A minibinder for the STAS/SEC14 domain-containing protein of Salinibacter ruber

A phenylalanine on a target helix, next to a proline and near a largely polar loop, is the landmark of this site on the STAS/SEC14 domain-containing protein of Salinibacter ruber. Its partner here is a minibinder of 63 residues.

Target sequence: MSLENCPAFPAPMASRMRTDAHTYSIEWDEDIDAVVFRWHDFASGDRFREGARALLEAVRSTEASKLLVDAQNMTAHDKADQRWLGNEWMPKVIEAEIEHSVTVHEANPFAEAEMKALLSRLDGHDVSSIMTSDMEKARAWIADK

Starting binder: SLDVDEETLAAFLVQLEEFKAAYRKTKREGKKPPANRKELKRLRRLISRGKEMIAEVEYILFN

This is the structural model for those sequences.
Amino acid sequence: MSLENCPAFPAPMASRMRTDAHTYSIEWDEDIDAVVFRWHDFASGDRFREGARALLEAVRSTEASKLLVDAQNMTAHDKADQRWLGNEWMPKVIEAEIEHSVTVHEANPFAEAEMKALLSRLDGHDVSSIMTSDMEKARAWIADK
Amino acid sequence: SLDVDEETLAAFLVQLEEFKAAYRKTKREGKKPPANRKELKRLRRLISRGKEMIAEVEYILFN
């Protein structure tokens, strides 16, 4: 029997992970070797925190070190969610040993200012994090890590 | 927080007026719900938060 036409290959499901919900999606992107999280619509409260927790679980289960977040639909976060993100969620991302992250925000000064304030919580940690309003620049940057 | 200077305040004021104009245009044009309702809700949220951010910047600059 020839095995050349029947390759036995592992299919590590973590490296091909994909989760789709109504307001977000999570996938492993092979072109940039990163977990990609996308908000498809604005979310707040339980829906927002459900999505953020799902992202953290995806990072843990894949042991990913690179993360791209598409937050172009998340301008004007609910204030309670911003505090929760900084106080509860971000420390767990740091503990999960993400090394590089990029966040894509809406191209306007409110979104830029809000995202800068949120990401300042990562200052002083071993996470290289940038923000941009240009998805192609975000993908190129994270791929190069 | 917010980076604060007069250029930032001016940019915020311009953006707020653009969102208000977009809201008035969307409401005036009366497209079918729910697409029109969703966009109006989005713009109301952005206008409300934008006013809060402008007030914060003004407080920092002038106090």
């Amino acid at each position: 029997m020839s095995l050349e036409n029947c390759p036995a290959f592992p299919a590590p499901m973590a490296s091909r992970m994909r989760t789709d919900a109504h307001t977000y999606s999570i996938e492993w992107d092979e072109d940039i070797d990163a977990v990609v999280f996308r908000w498809h619509d604005f979310a707040s409260g339980d829906r927002f925190r459900e999505g953020a927790r799902a992202l953290l679980e995806a990072v843990r289960s894949t042991e990913a070190s690179k993360l791209l977040v598409d937050a172009q639909n998340m301008t004007a976060h609910d204030k309670a969610d911003q505090r929760w993100l900084g106080n509860e969620w971000m420390p767990k991302v740091i503990e999960a040993e993400i090394e590089h992250s990029v966040t894509v925000h809406e191209a306007n000064p409110f979104a830029e200012a809000e995202m800068k304030a949120l990401l300042s919580r990562l200052d002083g940690h071993d996470v290289s994090s940038i923000m941009t309003s240009d998805m192609e620049k975000a993908r190129a940057w994270i791929a190069d890590k | 927080s917010l980076d604060v200077d007069e250029e930032t305040l001016a940019a915020f004021l311009v953006q707020l007026e653009e969102f208000k104009a977009a809201y008035r245009k969307t409401k005036r044009e009366g497209k079918k719900p729910p697409a029109n309702r969703k966009e109006l809700k989005r713009l109301r949220r952005l206008i409300s938060r934008g006013k809060e951010m402008i007030a914060e910047v003004e407080y920092i600059l002038f106090n």

That phenylalanine, F110, meets F12, Q15 and F19 from the binder's first helix and M53 and I54 from its second. The second helix also lays R45, L46 and R49 along the target loop from T75 to H77. All structures and outcomes are computed, not measured, with each effect drawn from a comparison of predicted interfaces. Each variant is judged against the parent, the best design up to that point.

(1) M53I puts a branched side chain in the binder's second helix, where methionine rests against target F110. After this replacement, the binder is predicted to show a large loss in affinity relative to the parent. No reliable bound arrangement emerges. Isoleucine is shorter and branches close to the backbone, so it may lack the reach and flexibility this contact needs. M53 stays.

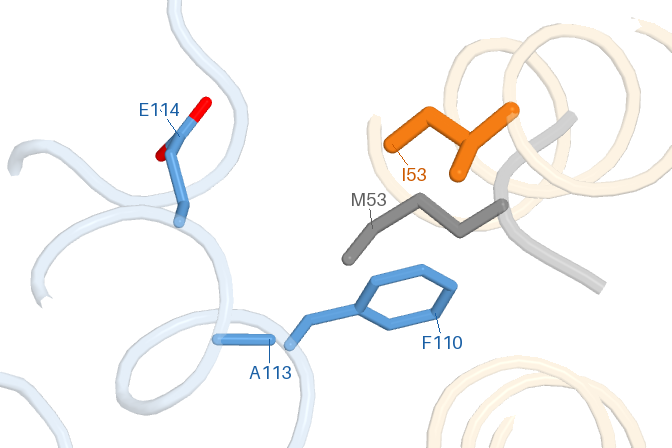
Close-up of M53I, with the old side chain in gray, the new one in orange, and target F110, A113 and E114 in blue. Only one of the repeated predictions is pictured each time, with dashes for its possible hydrogen bonds; some don't hold up in repeat predictions, and the text doesn't count them.

(2) I54Y exchanges the neighboring binder isoleucine, also in contact with target F110, for an aromatic residue. The predicted effect on binding is strongly detrimental. The variant cannot be placed on the target with confidence; plausibly the long, rigid tyrosine crowds a space suited to a compact aliphatic group. The parent is unchanged.

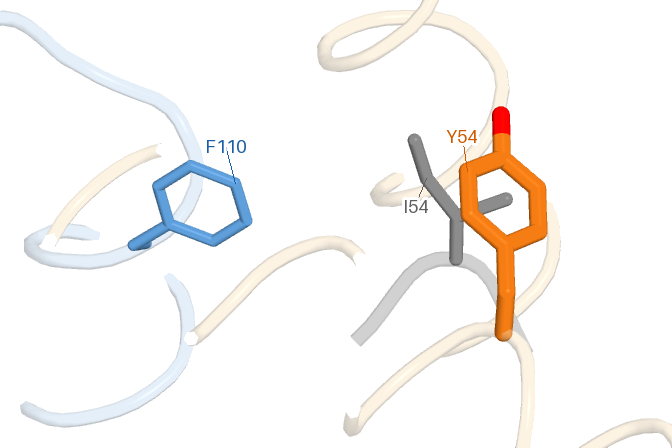
Close-up of I54Y with target F110.

(3) F19Y adds a hydroxyl to a ring in the binder's first helix that lies against target F110. In the model, this replacement strongly favors binding. Y19 keeps the F110 contact and forms a hydrogen bond to target N108. Elsewhere, binder R45 gains a hydrogen bond to the backbone of target A76, while the salt bridges from binder R42 to target E106 and binder R49 to target E114 disappear. The likely benefit is that the hydroxyl finds a polar partner without sacrificing the ring's packing. This variant becomes the parent.

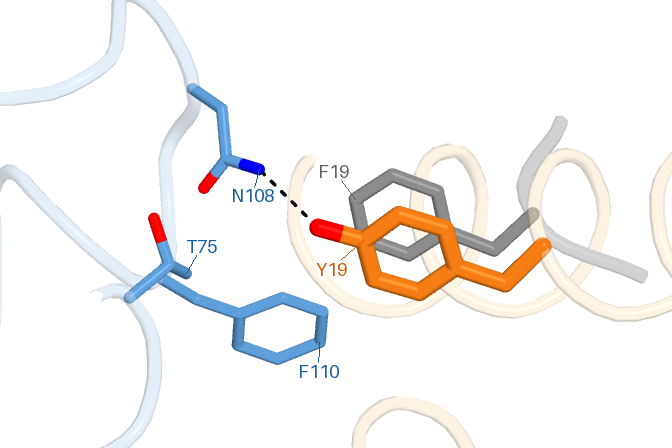
Close-up of F19Y with target T75, N108 and F110.

(4) T8E brings a negative charge to the binder's first helix, where threonine has no persistent contact with the target. Against the parent, the variant is expected to lose heavily on binding. Its placement is uncertain, and the contacts offer no explanation for so large an effect. T8 is retained.

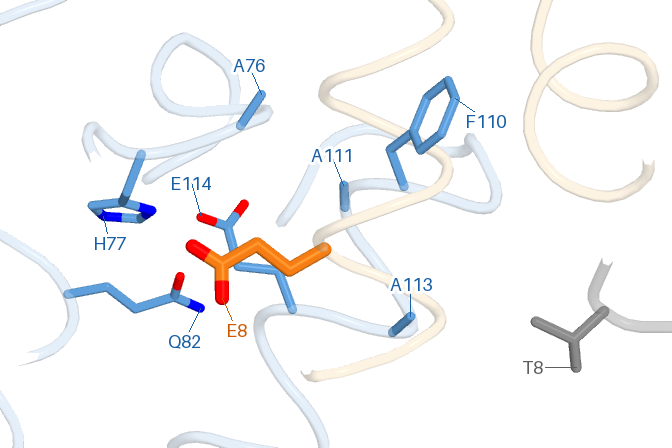
Close-up of T8E, overlaid on the parent's pose, with target A76, H77, F110 and E114 among the residues drawn.

(5) R49Y replaces a second-helix arginine of the binder that lies along target A76 and K79 and hydrogen-bonds to the backbone of H77. Predicted binding goes down. Y49 touches A76 and F110 but makes no bond to H77. Binder E52 gains a salt bridge to K79, while binder R45 loses its bond to A76 and binder I54 leaves F110. The ring probably anchors the loop less well and may disturb the packing around F110. The parent keeps R49.

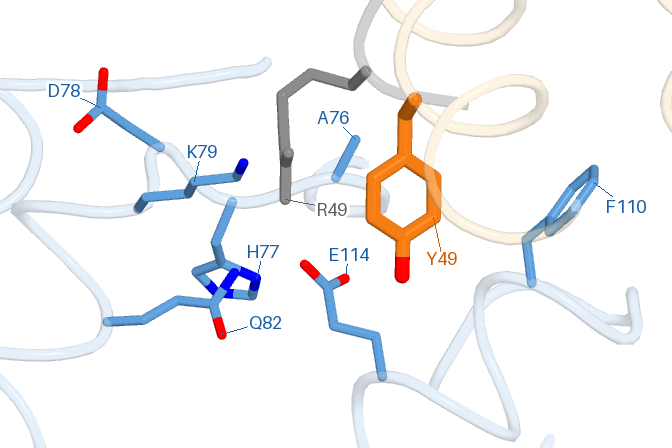
Close-up of R49Y with target residues including A76, H77, K79 and F110.

(6) E52P places proline in the binder's second helix, at a glutamate that only grazes target K79. Modelled affinity is severely compromised, and no dependable complex is obtained. With so little direct contact at stake, the cause probably lies in the backbone: proline lacks the amide hydrogen that helical bonding requires and can bend the helix. The variant is set aside.

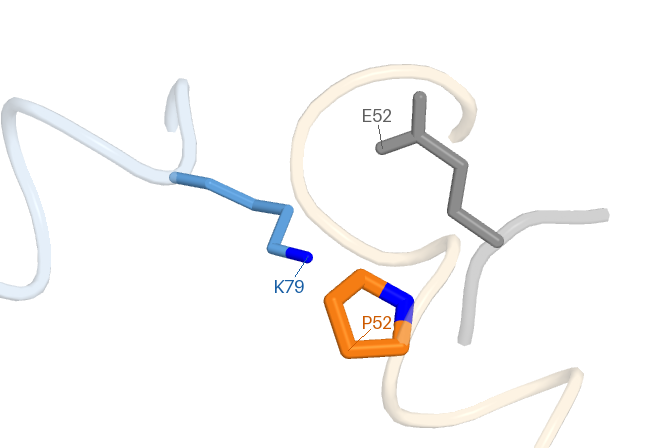
Close-up of E52P, overlaid on the parent's pose, with target K79.

(7) E56I substitutes a hydrophobic residue for the second-helix binder glutamate that forms a salt bridge with target K79. After the replacement, the binder shows a loss in predicted affinity. I56 makes no lasting target contact. New salt bridges join binder E52 to K79 and binder R49 to target E114, but binder R45 loses its bond to A76 and I54 its contact with F110. The new charge pairs apparently do not make up for the original arrangement, and E56 stays.

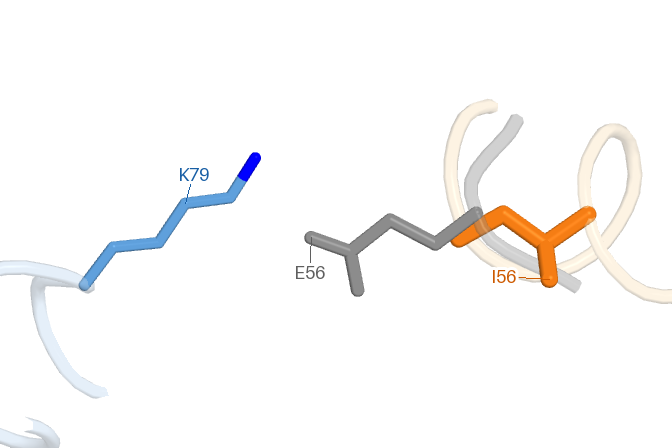
Close-up of E56I with target K79.

(8) E52D preserves the charge but shortens the binder side chain that brushes target K79. The computed effect on binding is detrimental. D52 has no steady partner on the target, and the hydrogen bond to the target A76 backbone passes from binder R45 to R49. Shorter reach may matter, as may aspartate's weaker preference for helices, which would agree with the proline result. E52 is kept.

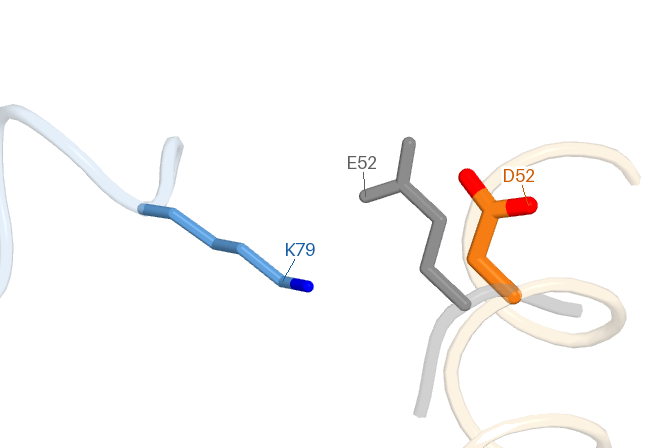
Close-up of E52D with target K79.

(9) R49Q puts a neutral amide in place of the binder arginine that contacts target A76, K79 and the H77 backbone. The replacement has a roughly neutral influence on predicted binding. Q49 still lies against A76 and hydrogen-bonds to target E114. Binder L16 now reaches F110, binder E52 pairs with K79, and binder R45 trades its hydrogen bond to A76 for packing. Positive charge at position 49 thus seems dispensable when other contacts compensate. With no clear gain, the parent stands.

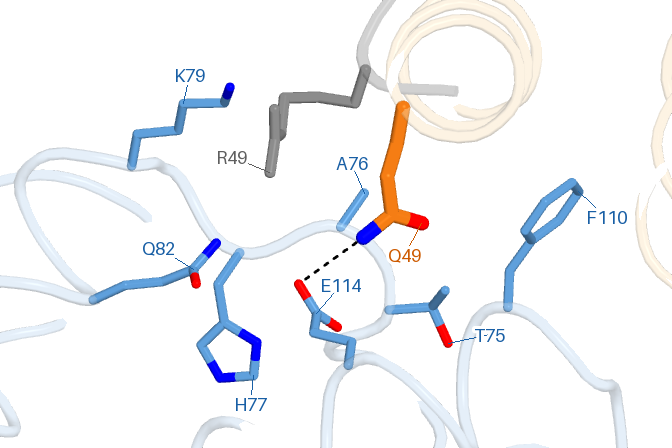
Close-up of R49Q with target residues including A76, H77, K79 and E114.

(10) G50W installs the largest side chain at a glycine of the binder's second helix that makes only glancing contact with target F110. Against the parent, it is predicted to lose on binding by a wide margin. The model settles on no trustworthy complex. Glycine probably lets the helix approach F110 closely, leaving no room for an indole ring. G50 remains.

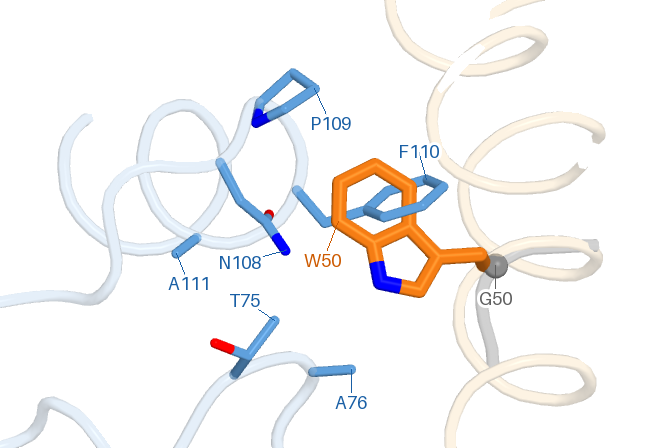
Close-up of G50W, overlaid on the parent's pose, with target residues including T75, A76, N108 and F110.

(11) R49A cuts back to a methyl group the binder arginine that spans target A76, H77 and K79. Binding is predicted to fall. A49 scarcely reaches A76, and binder R45 loses its hydrogen bond there. That bond is also absent with glutamine, which ties, so its loss alone is an unlikely cause. Taken together, the replacements suggest that position 49 needs a side chain that both packs and hydrogen-bonds to the target. R49 is retained.

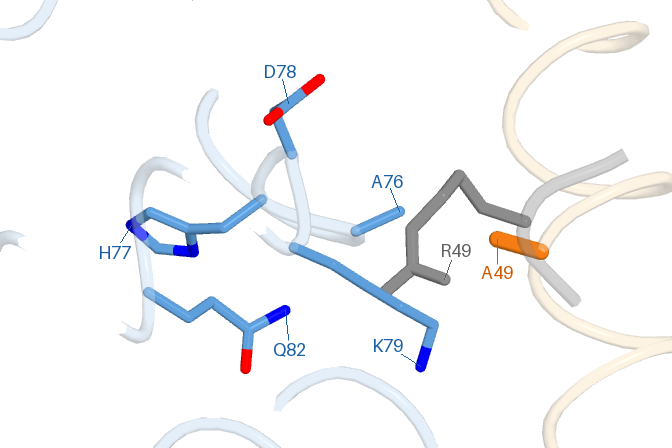
Close-up of R49A with target A76, H77, D78, K79 and Q82.

(12) Q15A shortens a glutamine in the binder's first helix that lies across target N108, P109 and F110. Expected affinity is badly compromised, and the binder's position becomes uncertain. Alanine suits helices well, so the loss more likely reflects missing surface contact than a damaged fold. Q15 stays.

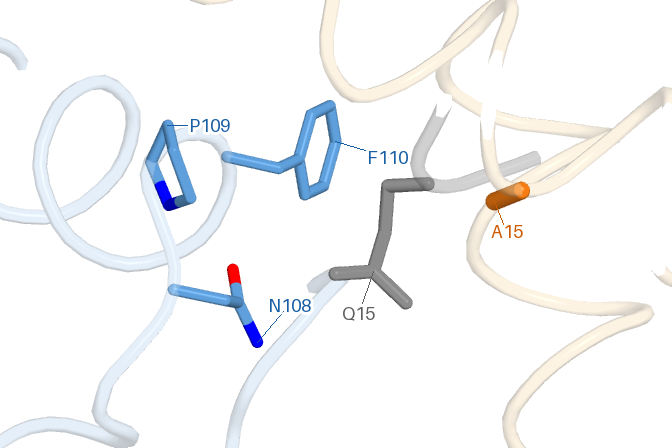
Close-up of Q15A with target N108, P109 and F110.

(13) M53R exchanges the binder methionine against target F110 for a long, positively charged side chain. After this replacement, computed affinity drops far below the parent's. No credible binding geometry results. Arginine is flexible, but its charged tip is probably costly to bury here. Alongside the isoleucine result, this suggests a need for both an unbranched shape and nonpolar character. The parent is unchanged.

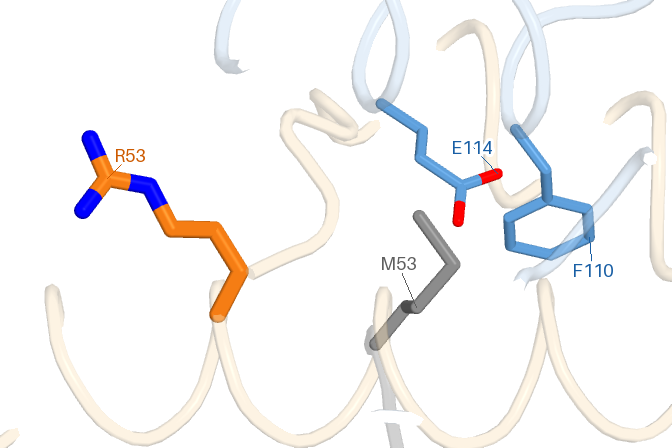
Close-up of M53R, overlaid on the parent's pose, with target F110 and E114.

(14) A11I enlarges a small residue of the binder's first helix that sits against target P109. The modelled effect on binding is strongly detrimental. I11 still touches P109, and binder R42 regains its salt bridge to target E106. However, binder Q15 loses its packing with N108, R45 its bond to A76, and I54 its contact with F110. Such scattered losses suggest that the added bulk wedges the binder out of position. A11 is kept.

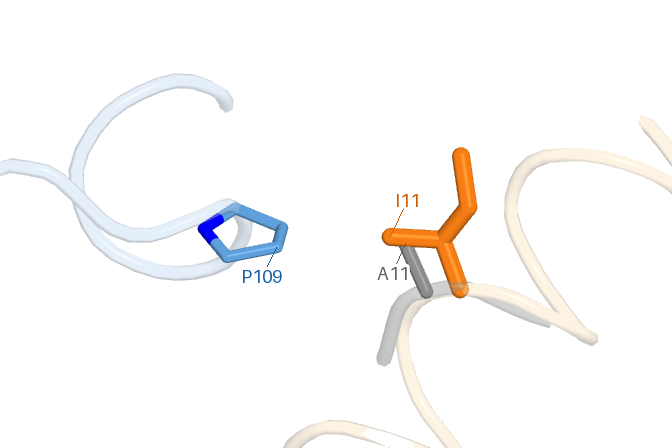
Close-up of A11I with target P109.

(15) F12M replaces a ring in the binder's first helix, in contact with target P109, F110 and A113, with a flexible thioether chain. The replacement is predicted to favor binding. M12 keeps P109 and F110 but gives up A113, and binder M53 gains contact with target E114. The slimmer side chain may let the helices settle more comfortably around F110. This variant, which also carries F19Y, becomes the parent.

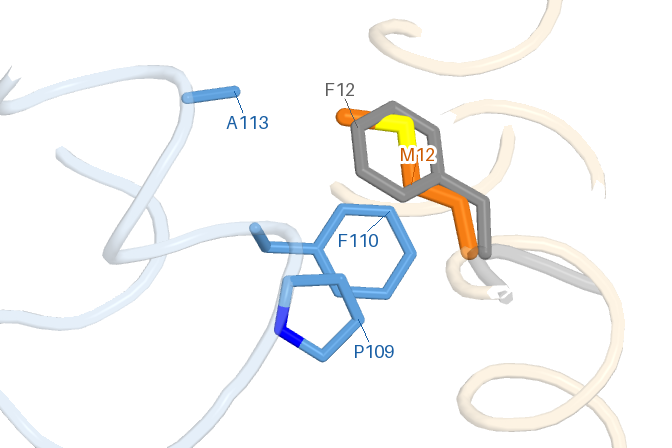
Close-up of F12M with target P109, F110 and A113.

(16) T8E is now made in the parent containing M12, where binder T8 again has no persistent target contact. Against this parent, it likely ties on predicted binding. E8 forms a salt bridge with target K116, and binder D3 gains a backbone hydrogen bond to the same lysine. Exposed polar pairs may barely repay the cost of shedding water. The contrast with variant 4 suggests a dependence on position 12, the only difference between the two parents, though the contacts do not show why. T8E is not carried forward.

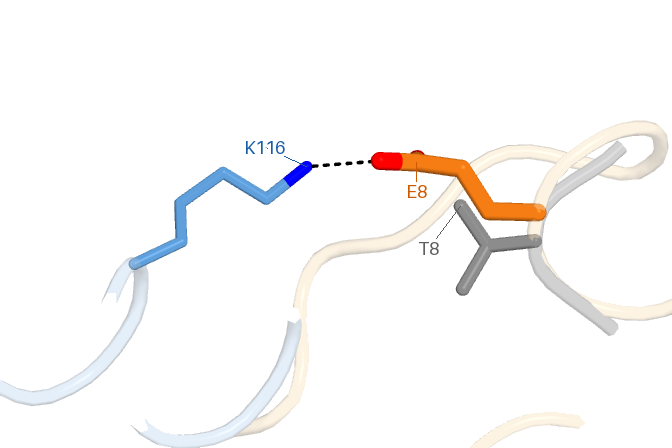
Close-up of T8E with target K116.

The best design overall is variant 15, which carries F19Y and F12M and is predicted to bind far better than the start, with a confidently modelled interface.

Final binder: SLDVDEETLAAMLVQLEEYKAAYRKTKREGKKPPANRKELKRLRRLISRGKEMIAEVEYILFN

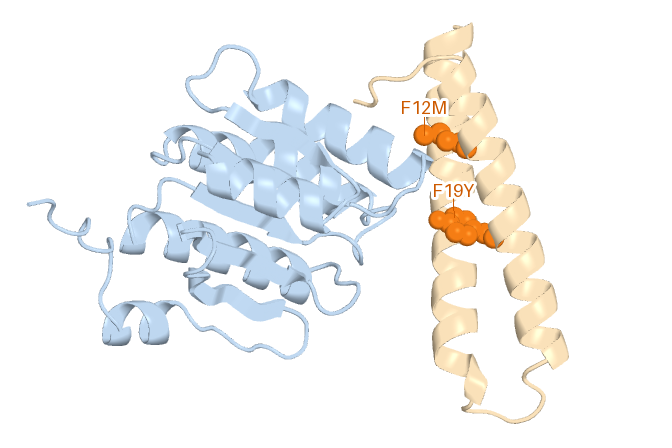
The whole final complex, with the target in pale blue, the binder in pale orange, and the side chains that differ from the start as orange spheres.

The predictions favor a binder that fits closely around target P109 and F110. On the binder, this means flexible, nonpolar methionines at 12 and 53, a compact isoleucine at 54, and glutamine at 15 and tyrosine at 19, which both touch F110 and hydrogen-bond to target N108. Small residues are preferred at 11 and 50, where the surfaces appear to come close.

Along the target loop, the favored design bonds to the backbone through binder R45 and R49, with glutamine an acceptable alternative at 49, and rests L46 against target T75. Binder K38 pairs with target D41, although positions 38, 45 and 46 are untested. Glutamates are preferred at binder 52 and 56, near target K79. The predictions argue against bulk at 11, 50 or 54, branching or positive charge at 53, alanine at 15 or 49, tyrosine at 49, and poor helix formers at 52. An added salt bridge is no assurance of better predicted binding at this site, where fit around the phenylalanine appears to count for more.